# Reading an Interface Through Its Swaps: A Nanobody Against a TonB C-Terminal Domain-Containing Protein

The target is a TonB C-terminal domain-containing protein from an unclassified Brevundimonas.

Target sequence: MFAILAGLTLIAAQNAPEATPRDWLDKDPLVKFAPDSRMETPTPMGSWTGRAFMTITCVVGESGALDDCRMLRETPTGRINARTAIRAFRHARLDLSDPAGPRPGDTVTTELILNRAWLRR

Starting nanobody, the first parent sequence: QVQLVESGGGSVQAGGSLRLSCAASGSTLSRYAMAWFRQAPGKGREGVAVIGSRTDYADAVKGRFTISQDNAKNTLYLQMNSLKPEDTAMYYCAALNRGFIPSFGDYFFFAAYWGQGTQVTVSS

A model of the two together, with the target as the first chain:
């Protein structure tokens, strides 16, 4: 009963290094976005120029969707609506065809750089 | 931090060709989706071409312009053929967040880094 469940859990954890989630950066060469992947534009708050940096981590889901996205860091704070920055990933999708790359259950951490640098009109 | 420097602009008669280059330093181009944008006098900035998970062009330049990159030289290119006076603009190289292939209307949030631009002038 407990011993059987604990034994199966321990065996699975010990024998399956691929079951251990890996942490990826979006700039890793093996992290590839699918051709149909798209990201929505986060909503700026207030008036500013220059860059806003956001570190966002997501869990890789089935078929390469990005789930459970959370903001880890924003620099400077207050430039971008955080909920829209998270929602920007709702249609993002990784290409999972390379067995050396991300798998469901892994994490992908993105440094999103939004640049409100206006070119002269 | 990525630095982008455009070159290859100039004056040309309609029907002519130019090849723009964008040399990158501080990071490799393969870490970004890369794009060309342009801004004509008195107009807003518009996207021209993007290369990343897919390659795409603005309708106005399809069949005339070709985007490419040489990762060994860390350089992005725009081959411009059959140039028209309407192509007169300042041309900018840009590095986009990976995973972004924007509609060509939302460019100011997707271009994380920009070059300073190179002028293309097409005379009748």
């Amino acid at each position: 009963m407990f011993a059987i469940l604990a034994g199966l859990t321990l065996i699975a954890a010990q024998n399956a290094p691929e079951a251990t989630p890996r942490d990826w950066l979006d700039k890793d060469p093996l992290v590839k976005f699918a051709p149909d992947s798209r990201m929505e534009t986060p909503t700026p708050m207030g008036s500013w120029t220059g860059r806003a940096f956001m570190t966002i981590t997501c869990v890789v889901g089935e078929s390469g969707a990005l789930d459970d996205c959370r903001m880890l860091r924003e620099t400077p704070t207050g430039r971008i609506n955080a909920r829209t920055a998270i929602r920007a990933f709702r249609h993002a999708r990784l290409d999972l065809s390379d067995p050396a790359g991300p798998r469901p259950g892994d994490t992908v951490t993105t440094e999103l750089i939004l640049n409100r640098a206006w070119l002269r009109r | 931090q990525v630095q982008l420097v455009e070159s290859g602009g100039g004056s040309v008669q309609a029907g002519g060709s130019l090849r723009l280059s964008c040399a990158a330093s501080g990071s490799t181009l393969s870490r970004y989706a890369m794009a060309w944008f342009r801004q004509a006098p008195g107009k807003g900035r518009e996207g021209v071409a993007v290369i990343g998970s897919r390659t795409d062009y603005a309708d106005a330049v399809k069949g005339r312009f070709t985007i490419s990159q040489d990762n060994a030289k860390n350089t992005l290119y725009l081959q411009m053929n059959s140039l028209k006076p309407e192509d007169t603009a300042m041309y900018y190289c840009a590095a986009l967040n990976r995973g972004f292939i924007p509609s060509f209307g939302d460019y100011f949030f997707f271009a994380a880094y920009w070059g300073q631009g190179t002028q293309v002038t097409v005379s009748s």

The structures described here, and every change in binding, are what a computational model predicts, not what anyone has observed. Residues are numbered sequentially along each chain, not by an antibody scheme, and the parent sequence is always the best design so far.

## The first half of CDR3

The first design carried F100L, a swap in CDR3, the third of the nanobody's variable loops. It was predicted to be unfavorable for binding. In the parent sequence, the binder's Phe100 lay against the target's Met39 and Leu112, two hydrophobic side chains that suit an aromatic ring. For the leucine version the model did not settle on a trustworthy arrangement, so there are no new contacts to compare and the cause of the loss stays open. Phe100 was kept.

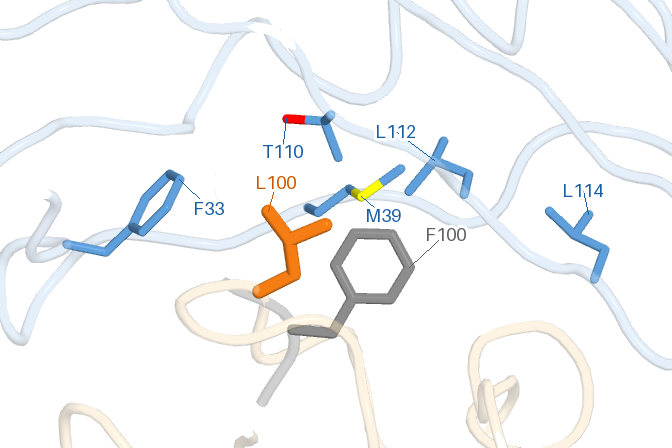
Close-up of F100L, with the old side chain in gray, the new one in orange, and the target's residues, among them Phe33, Met39 and Leu112, in blue. Each close-up shows one of several predicted models, with close polar atoms joined by dashes; the text counts only contacts that most of the models share.

The next design combined R98K + I101L, both in CDR3. Relative to the parent sequence, the pair was predicted to make a better binder of the target. Arg98 had used its side chain to hydrogen-bond to the target's backbone at Asp26, Lys27, Asp28 and Val31, and had also rested on Lys27. Lys98 kept the bonds to Asp26, Asp28 and Val31, and lay against Phe33 instead. Residue 101 had no steady contact with the target before or after. Elsewhere, the binder's Ser53 came to rest on Phe33, and Phe109 formed a backbone-to-backbone hydrogen bond with Asn115. Lysine keeps arginine's positive charge, which probably suits a stretch containing two aspartates, but the swaps came together and neither can be given the credit. Both were carried forward.

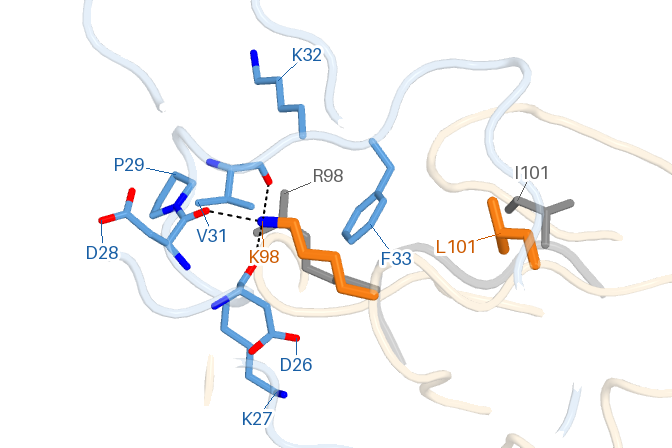
Close-up of R98K + I101L beside the target's Asp26, Lys27, Asp28, Val31 and Phe33.

K98Y + G99V then altered two neighbors at once. Scored against the target, this variant showed a large predicted loss in affinity. Lys98 had been holding the target's backbone at Asp26, Asp28 and Val31, while Gly99 made only slight contact with Phe33 and Met39. The model gave no dependable placement for the new side chains. Tyrosine lacks lysine's positive charge, which may have mattered here, but valine also put a side chain where glycine has none, and the design cannot separate the two effects. The parent sequence stayed as it was.

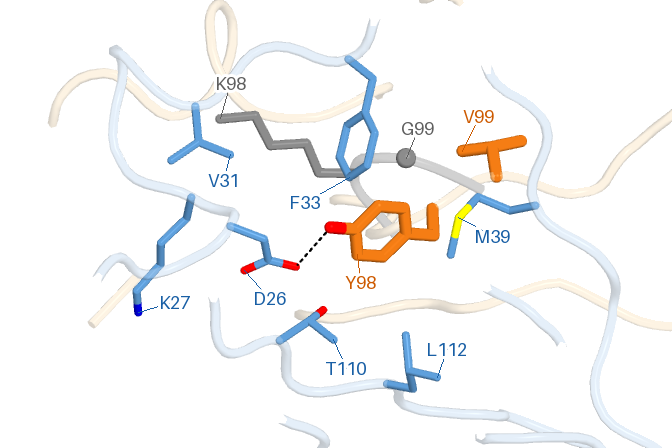
Close-up of K98Y + G99V near the target's Asp26, Lys27, Val31, Phe33 and Met39.

G99D tested the glycine position by itself. For this design, predicted affinity relative to the parent sequence fell sharply. Gly99 had only grazed the target's Phe33 and Met39, so little direct contact was at stake. No reliable pose came with the aspartate, and the contacts therefore cannot show what went wrong. A plausible inference is that this spot, close to two hydrophobic target residues, has little tolerance for an added charged side chain. Gly99 was retained.

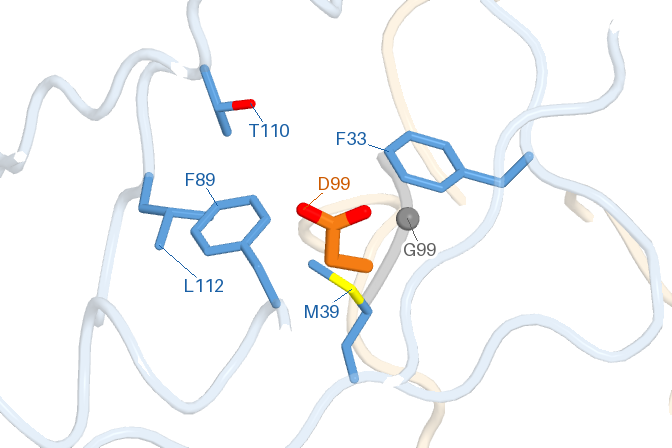
Close-up of G99D, laid onto the earlier design's pose, near the target's Phe33, Met39, Phe89 and Leu112.

The following design joined G99Y + F109I, changing the same glycine and an aromatic residue further along CDR3. The model flagged a large predicted loss of affinity. Phe109 had lain against the target's Leu114 and Arg116 while its backbone bonded to that of Asn115. Neither new residue was placed with confidence. Isoleucine is hydrophobic like phenylalanine but has no aromatic ring, and tyrosine is far bulkier than glycine; either change could have contributed. Both original residues remained.

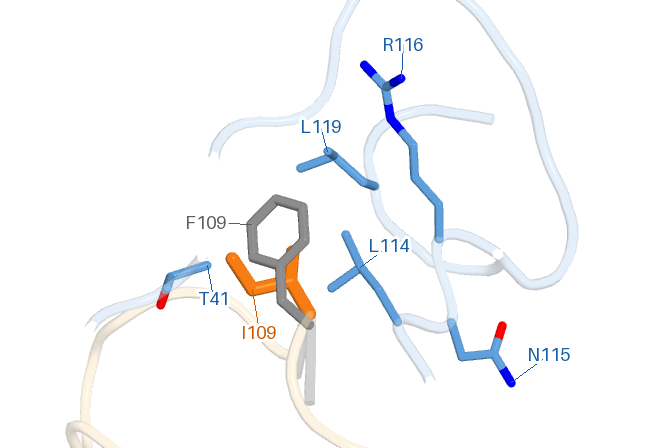
Close-up of F109I, laid onto the earlier design's pose, near the target's Thr41, Leu114, Asn115 and Arg116.

## The far half of CDR3 and the CDR2 edge

F108L changed the residue just before Phe109. The predicted affinity conferred by this swap exceeded that of the parent sequence. Phe108 had made only light contact with the target's Asn115 and Leu119, and Leu108 touched Asn115 and Trp118 just as lightly. The binder's Tyr113 also came to rest on the target's Arg51. These are small shifts, and they do not clearly explain the gain; at most, the smaller leucine may sit more easily at this spot. Leu108 joined the parent sequence.

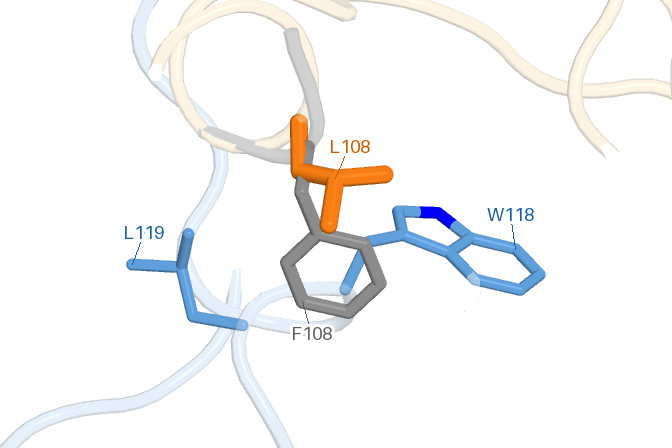
Close-up of F108L near the target's Trp118 and Leu119.

R54V moved to CDR2, the second variable loop. This swap was predicted to be neutral for binding. Arg54 had made slight contact with the target's Pro35, whereas Val54 rested on it more fully, and the binder's Phe110 gained contact with Met39. Valine is a natural partner for proline because both are hydrophobic, yet the added contact brought no predicted advantage. Perhaps giving up the charged arginine offset it. With nothing gained, Arg54 stayed.

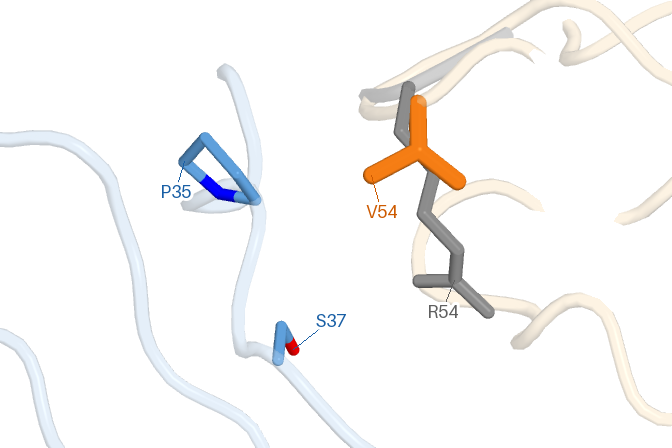
Close-up of R54V near the target's Pro35 and Ser37.

L108S + A112L returned to CDR3. Relative to the parent sequence, the pair was predicted to make a far poorer binder of the target. Ser108 kept a light touch on Asn115 but lost the one on Trp118. Ala112 had used its backbone to hydrogen-bond to the target's Arg51 and Asn115 while lying against Ile113; Leu112 kept only the contact with Ile113. Further away, Lys98 lost its bond to the backbone of Asp26, Phe109 left Pro44, and Tyr113 left Arg51. The larger side chain at 112 may have disturbed the backbone there, but the serine changed at the same time, so the blame cannot be divided. Neither swap was kept.

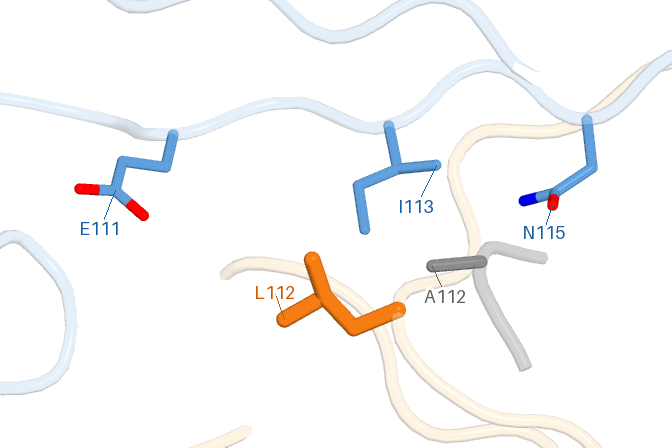
Close-up of A112L near the target's Glu111, Ile113 and Asn115.

## The glycine and the strand-facing residues

G99E placed a longer acidic side chain at the glycine position. Scored against the target, the variant showed a large predicted loss in affinity. In the parent sequence Gly99 brushed the target's Phe33, Ser37 and Met39. Again the model offered no trustworthy pose, so the contacts are silent on the cause. The result does agree with that of G99D: a negatively charged side chain appears unwelcome here, whether shorter or longer. Gly99 stayed.

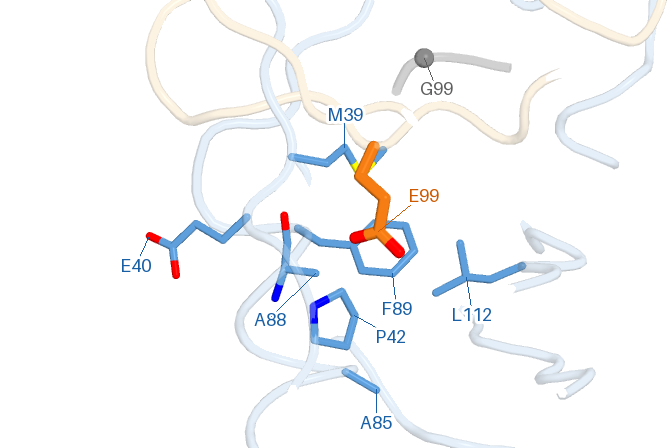
Close-up of G99E, laid onto the earlier design's pose, near the target's Met39, Glu40, Phe89 and Leu112.

F109W exchanged one aromatic residue for a larger one. For this design, predicted affinity relative to the parent sequence fell. Phe109 had lain against the target's Thr41, Pro44, Trp48, Leu114, Asn115 and Arg116, with a backbone-to-backbone bond to Asn115. Trp109 preserved nearly all of this, losing only its packing against Asn115. So small a difference hardly accounts for the result, though tryptophan's extra bulk may fit less comfortably. Phe109 was retained.

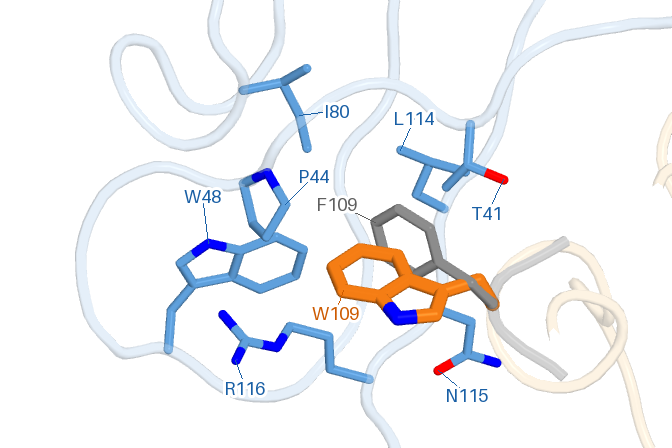
Close-up of F109W among the target's Thr41, Pro44, Trp48, Leu114, Asn115 and Arg116.

A112I tested position 112 without a companion swap. The model flagged a predicted loss of affinity. Ile112 still lay against the target's Ile113 and kept its backbone bond to Arg51, but the one to Asn115 disappeared. The neighboring Ala111 lost its own backbone bond to Asn115, and Tyr113 no longer rested on Arg51 or Ile113. The likeliest reading is that isoleucine's bulk pushed this stretch out of place, costing more than its hydrophobic surface could repay. Ala112 remained.

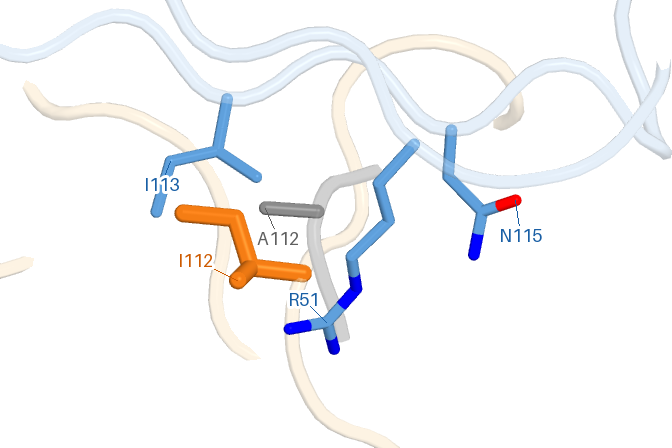
Close-up of A112I near the target's Arg51, Ile113 and Asn115.

## Across the whole CDR3 loop

F100L now appeared again, in a parent sequence that had since changed at positions 98, 101 and 108. The predicted affinity conferred by the swap exceeded that of the parent sequence. Phe100 had lain against the target's Met39 and Leu112; Leu100 kept Met39 and exchanged Leu112 for Phe33. Leu101 gained a backbone-to-backbone hydrogen bond with Met39, and the binder's Phe110 also came to rest on that methionine. The same swap had been predicted to weaken the starting nanobody, so its value seems to depend on the surrounding loop, although which earlier change made the difference is unknown. Leu100 was carried forward.

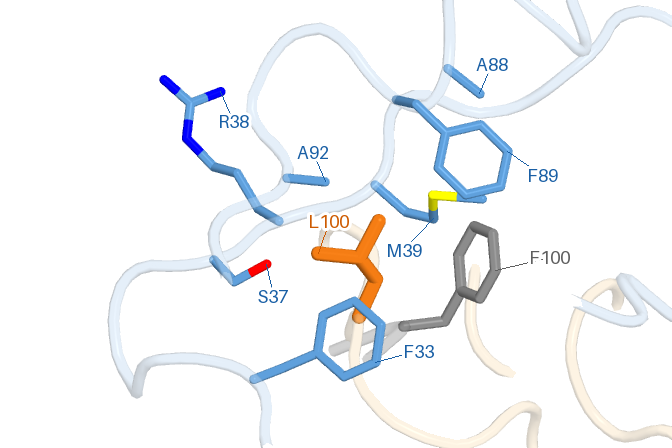
Close-up of F100L near the target's Phe33, Ser37, Arg38, Met39 and Phe89.

F109S replaced the large aromatic residue with a small polar one. This swap was predicted to be strongly unfavorable for binding. Ser109 kept the backbone bond to Asn115 but lost every side-chain contact Phe109 had made, with Thr41, Pro44, Trp48, Leu114, Asn115 and Arg116. Changes spread further: Arg31 and Tyr32 left the target's Lys27, Ser53 left Phe33, Lys98 moved against Lys27, and Arg54 came near the like-charged Arg38. Serine is probably too small and too polar to replace the ring on this largely hydrophobic surface. Phe109 stayed.

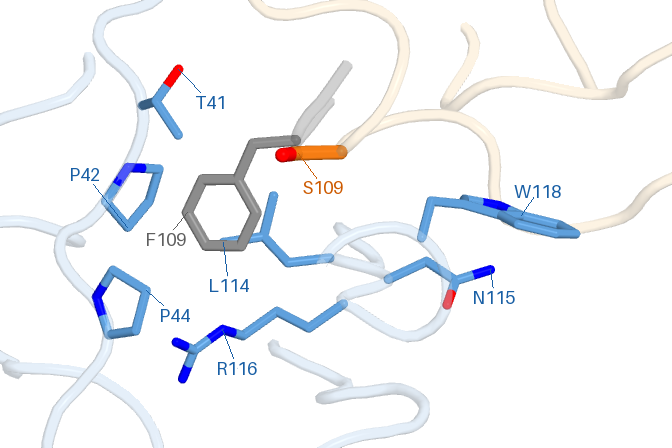
Close-up of F109S near the target's Thr41, Pro44, Leu114, Asn115 and Arg116.

N97F + L108F put two phenylalanines into CDR3, the second restoring the starting residue at 108. Relative to the parent sequence, the pair was predicted to make a far poorer binder of the target. Asn97 had rested on Leu112 and Ile113 and used its side chain to hydrogen-bond to the backbone of Ile113, while Leu108 lay against Trp118. No dependable pose emerged for the new residues. Phenylalanine's side chain cannot form the hydrogen bond that asparagine's did, which may be part of the cause, but the two swaps were not tested apart. Neither was adopted.

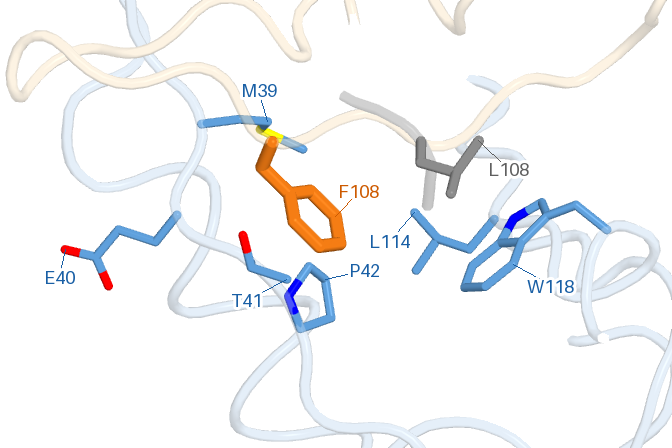
Close-up of L108F, laid onto the earlier design's pose, near the target's Met39, Thr41, Pro42, Leu114 and Trp118.

K98S isolated the lysine position. Scored against the target, the variant showed a large predicted loss in affinity. Lys98's side-chain hydrogen bonds to the backbone of Asp26, Asp28 and Val31 all vanished, leaving Ser98 with only faint contact with Asp26, Lys27 and Met39. Asn97 gained a backbone bond to Lys27, while Ala112 lost its own to Asn115. Serine can form hydrogen bonds, but it is shorter than lysine and uncharged, which probably explains why it could not stand in. Lys98 was kept.

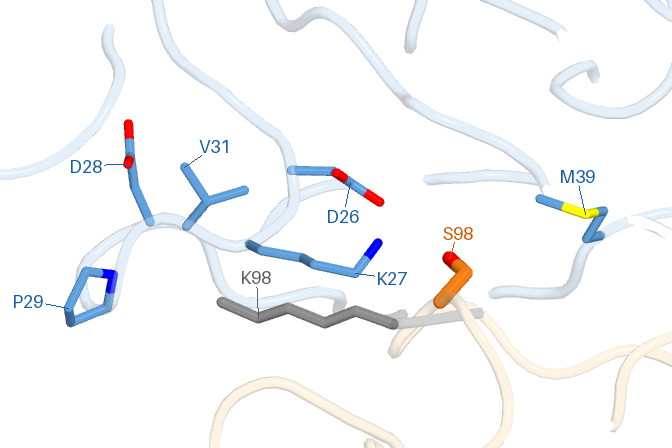
Close-up of K98S near the target's Asp26, Lys27, Asp28, Val31 and Met39.

D106L + L108I changed two more CDR3 residues. For this design, predicted affinity relative to the parent sequence fell steeply. Asp106 had hydrogen-bonded to the target's Thr41 and lain against it; Leu106 only skimmed that residue. Ile108 exchanged Leu108's contact with Trp118 for a slight one with Asn115. Leu101 also lost its backbone bond with Met39, and Phe109 lost its contacts with Thr41 and Leu114. Leucine's nonpolar side chain cannot replace aspartate's hydrogen bond to threonine, a likely part of the loss, but the share due to isoleucine is unknown. The parent sequence was left unchanged.

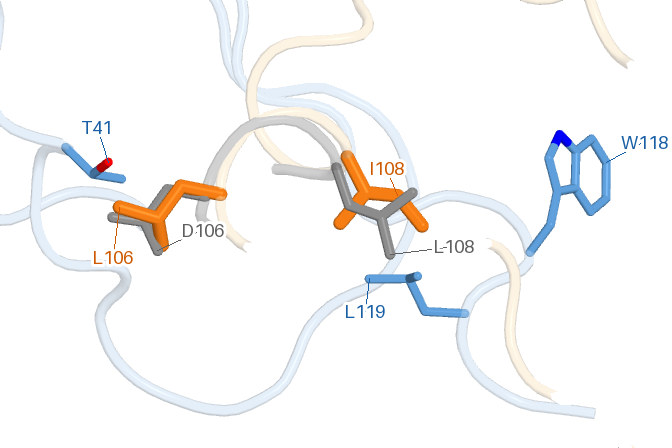
Close-up of D106L + L108I near the target's Thr41, Trp118 and Leu119.

## The overall best design

The best design carried R98K + F100L + I101L + F108L, and its predicted improvement over the starting nanobody was large.

Final nanobody: QVQLVESGGGSVQAGGSLRLSCAASGSTLSRYAMAWFRQAPGKGREGVAVIGSRTDYADAVKGRFTISQDNAKNTLYLQMNSLKPEDTAMYYCAALNKGLLPSFGDYLFFAAYWGQGTQVTVSS

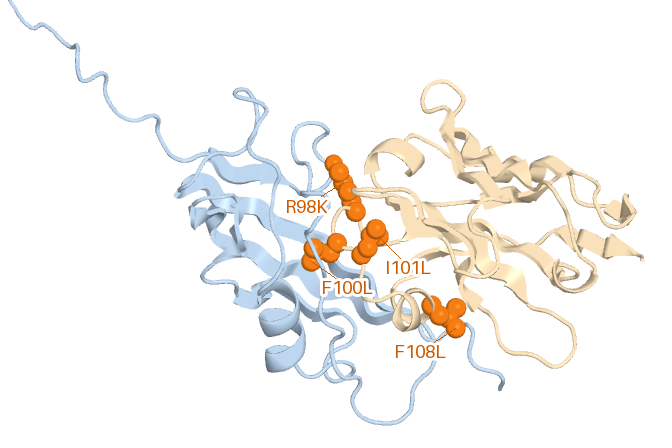
The whole final complex, with the target in pale blue, the binder in pale orange, and the side chains that differ from the start shown as orange spheres.

## What this target wants from a binder

The predictions favor a CDR3 that combines hydrophobic contact with a few well-placed polar groups. Position 98 wants a long, positively charged side chain that can reach the target's backbone around Asp26, Asp28 and Val31. Lysine served in the best design, and serine, tested alone, was much worse. Position 99 is best left as glycine: both acidic replacements failed badly by themselves, and valine and tyrosine fared no better in combined designs.

Position 109 wants phenylalanine, which spreads over Thr41, Pro44, Trp48 and Leu114. Tryptophan was predicted to be worse and serine much worse; isoleucine appeared only in a poor pair. Position 112 wants a side chain as small as alanine's, since isoleucine alone weakened predicted binding and cost backbone hydrogen bonds to Asn115.

Leucine is favored at 108, where it replaced phenylalanine with a predicted gain. Serine, isoleucine and a return to phenylalanine all sat in poor designs, but always beside another swap. Leucine at 100 helped only once the surrounding loop had changed, so it should be judged in context. Asn97 and Asp106 look worth keeping for their hydrogen bonds to Ile113 and Thr41, though each was tested only in a pair. Position 54 appears more forgiving, as valine there was predicted to match arginine.

Above all, the predictions advise against adding bulk at 99 or 112, removing the positive charge at 98, or giving up the aromatic ring at 109.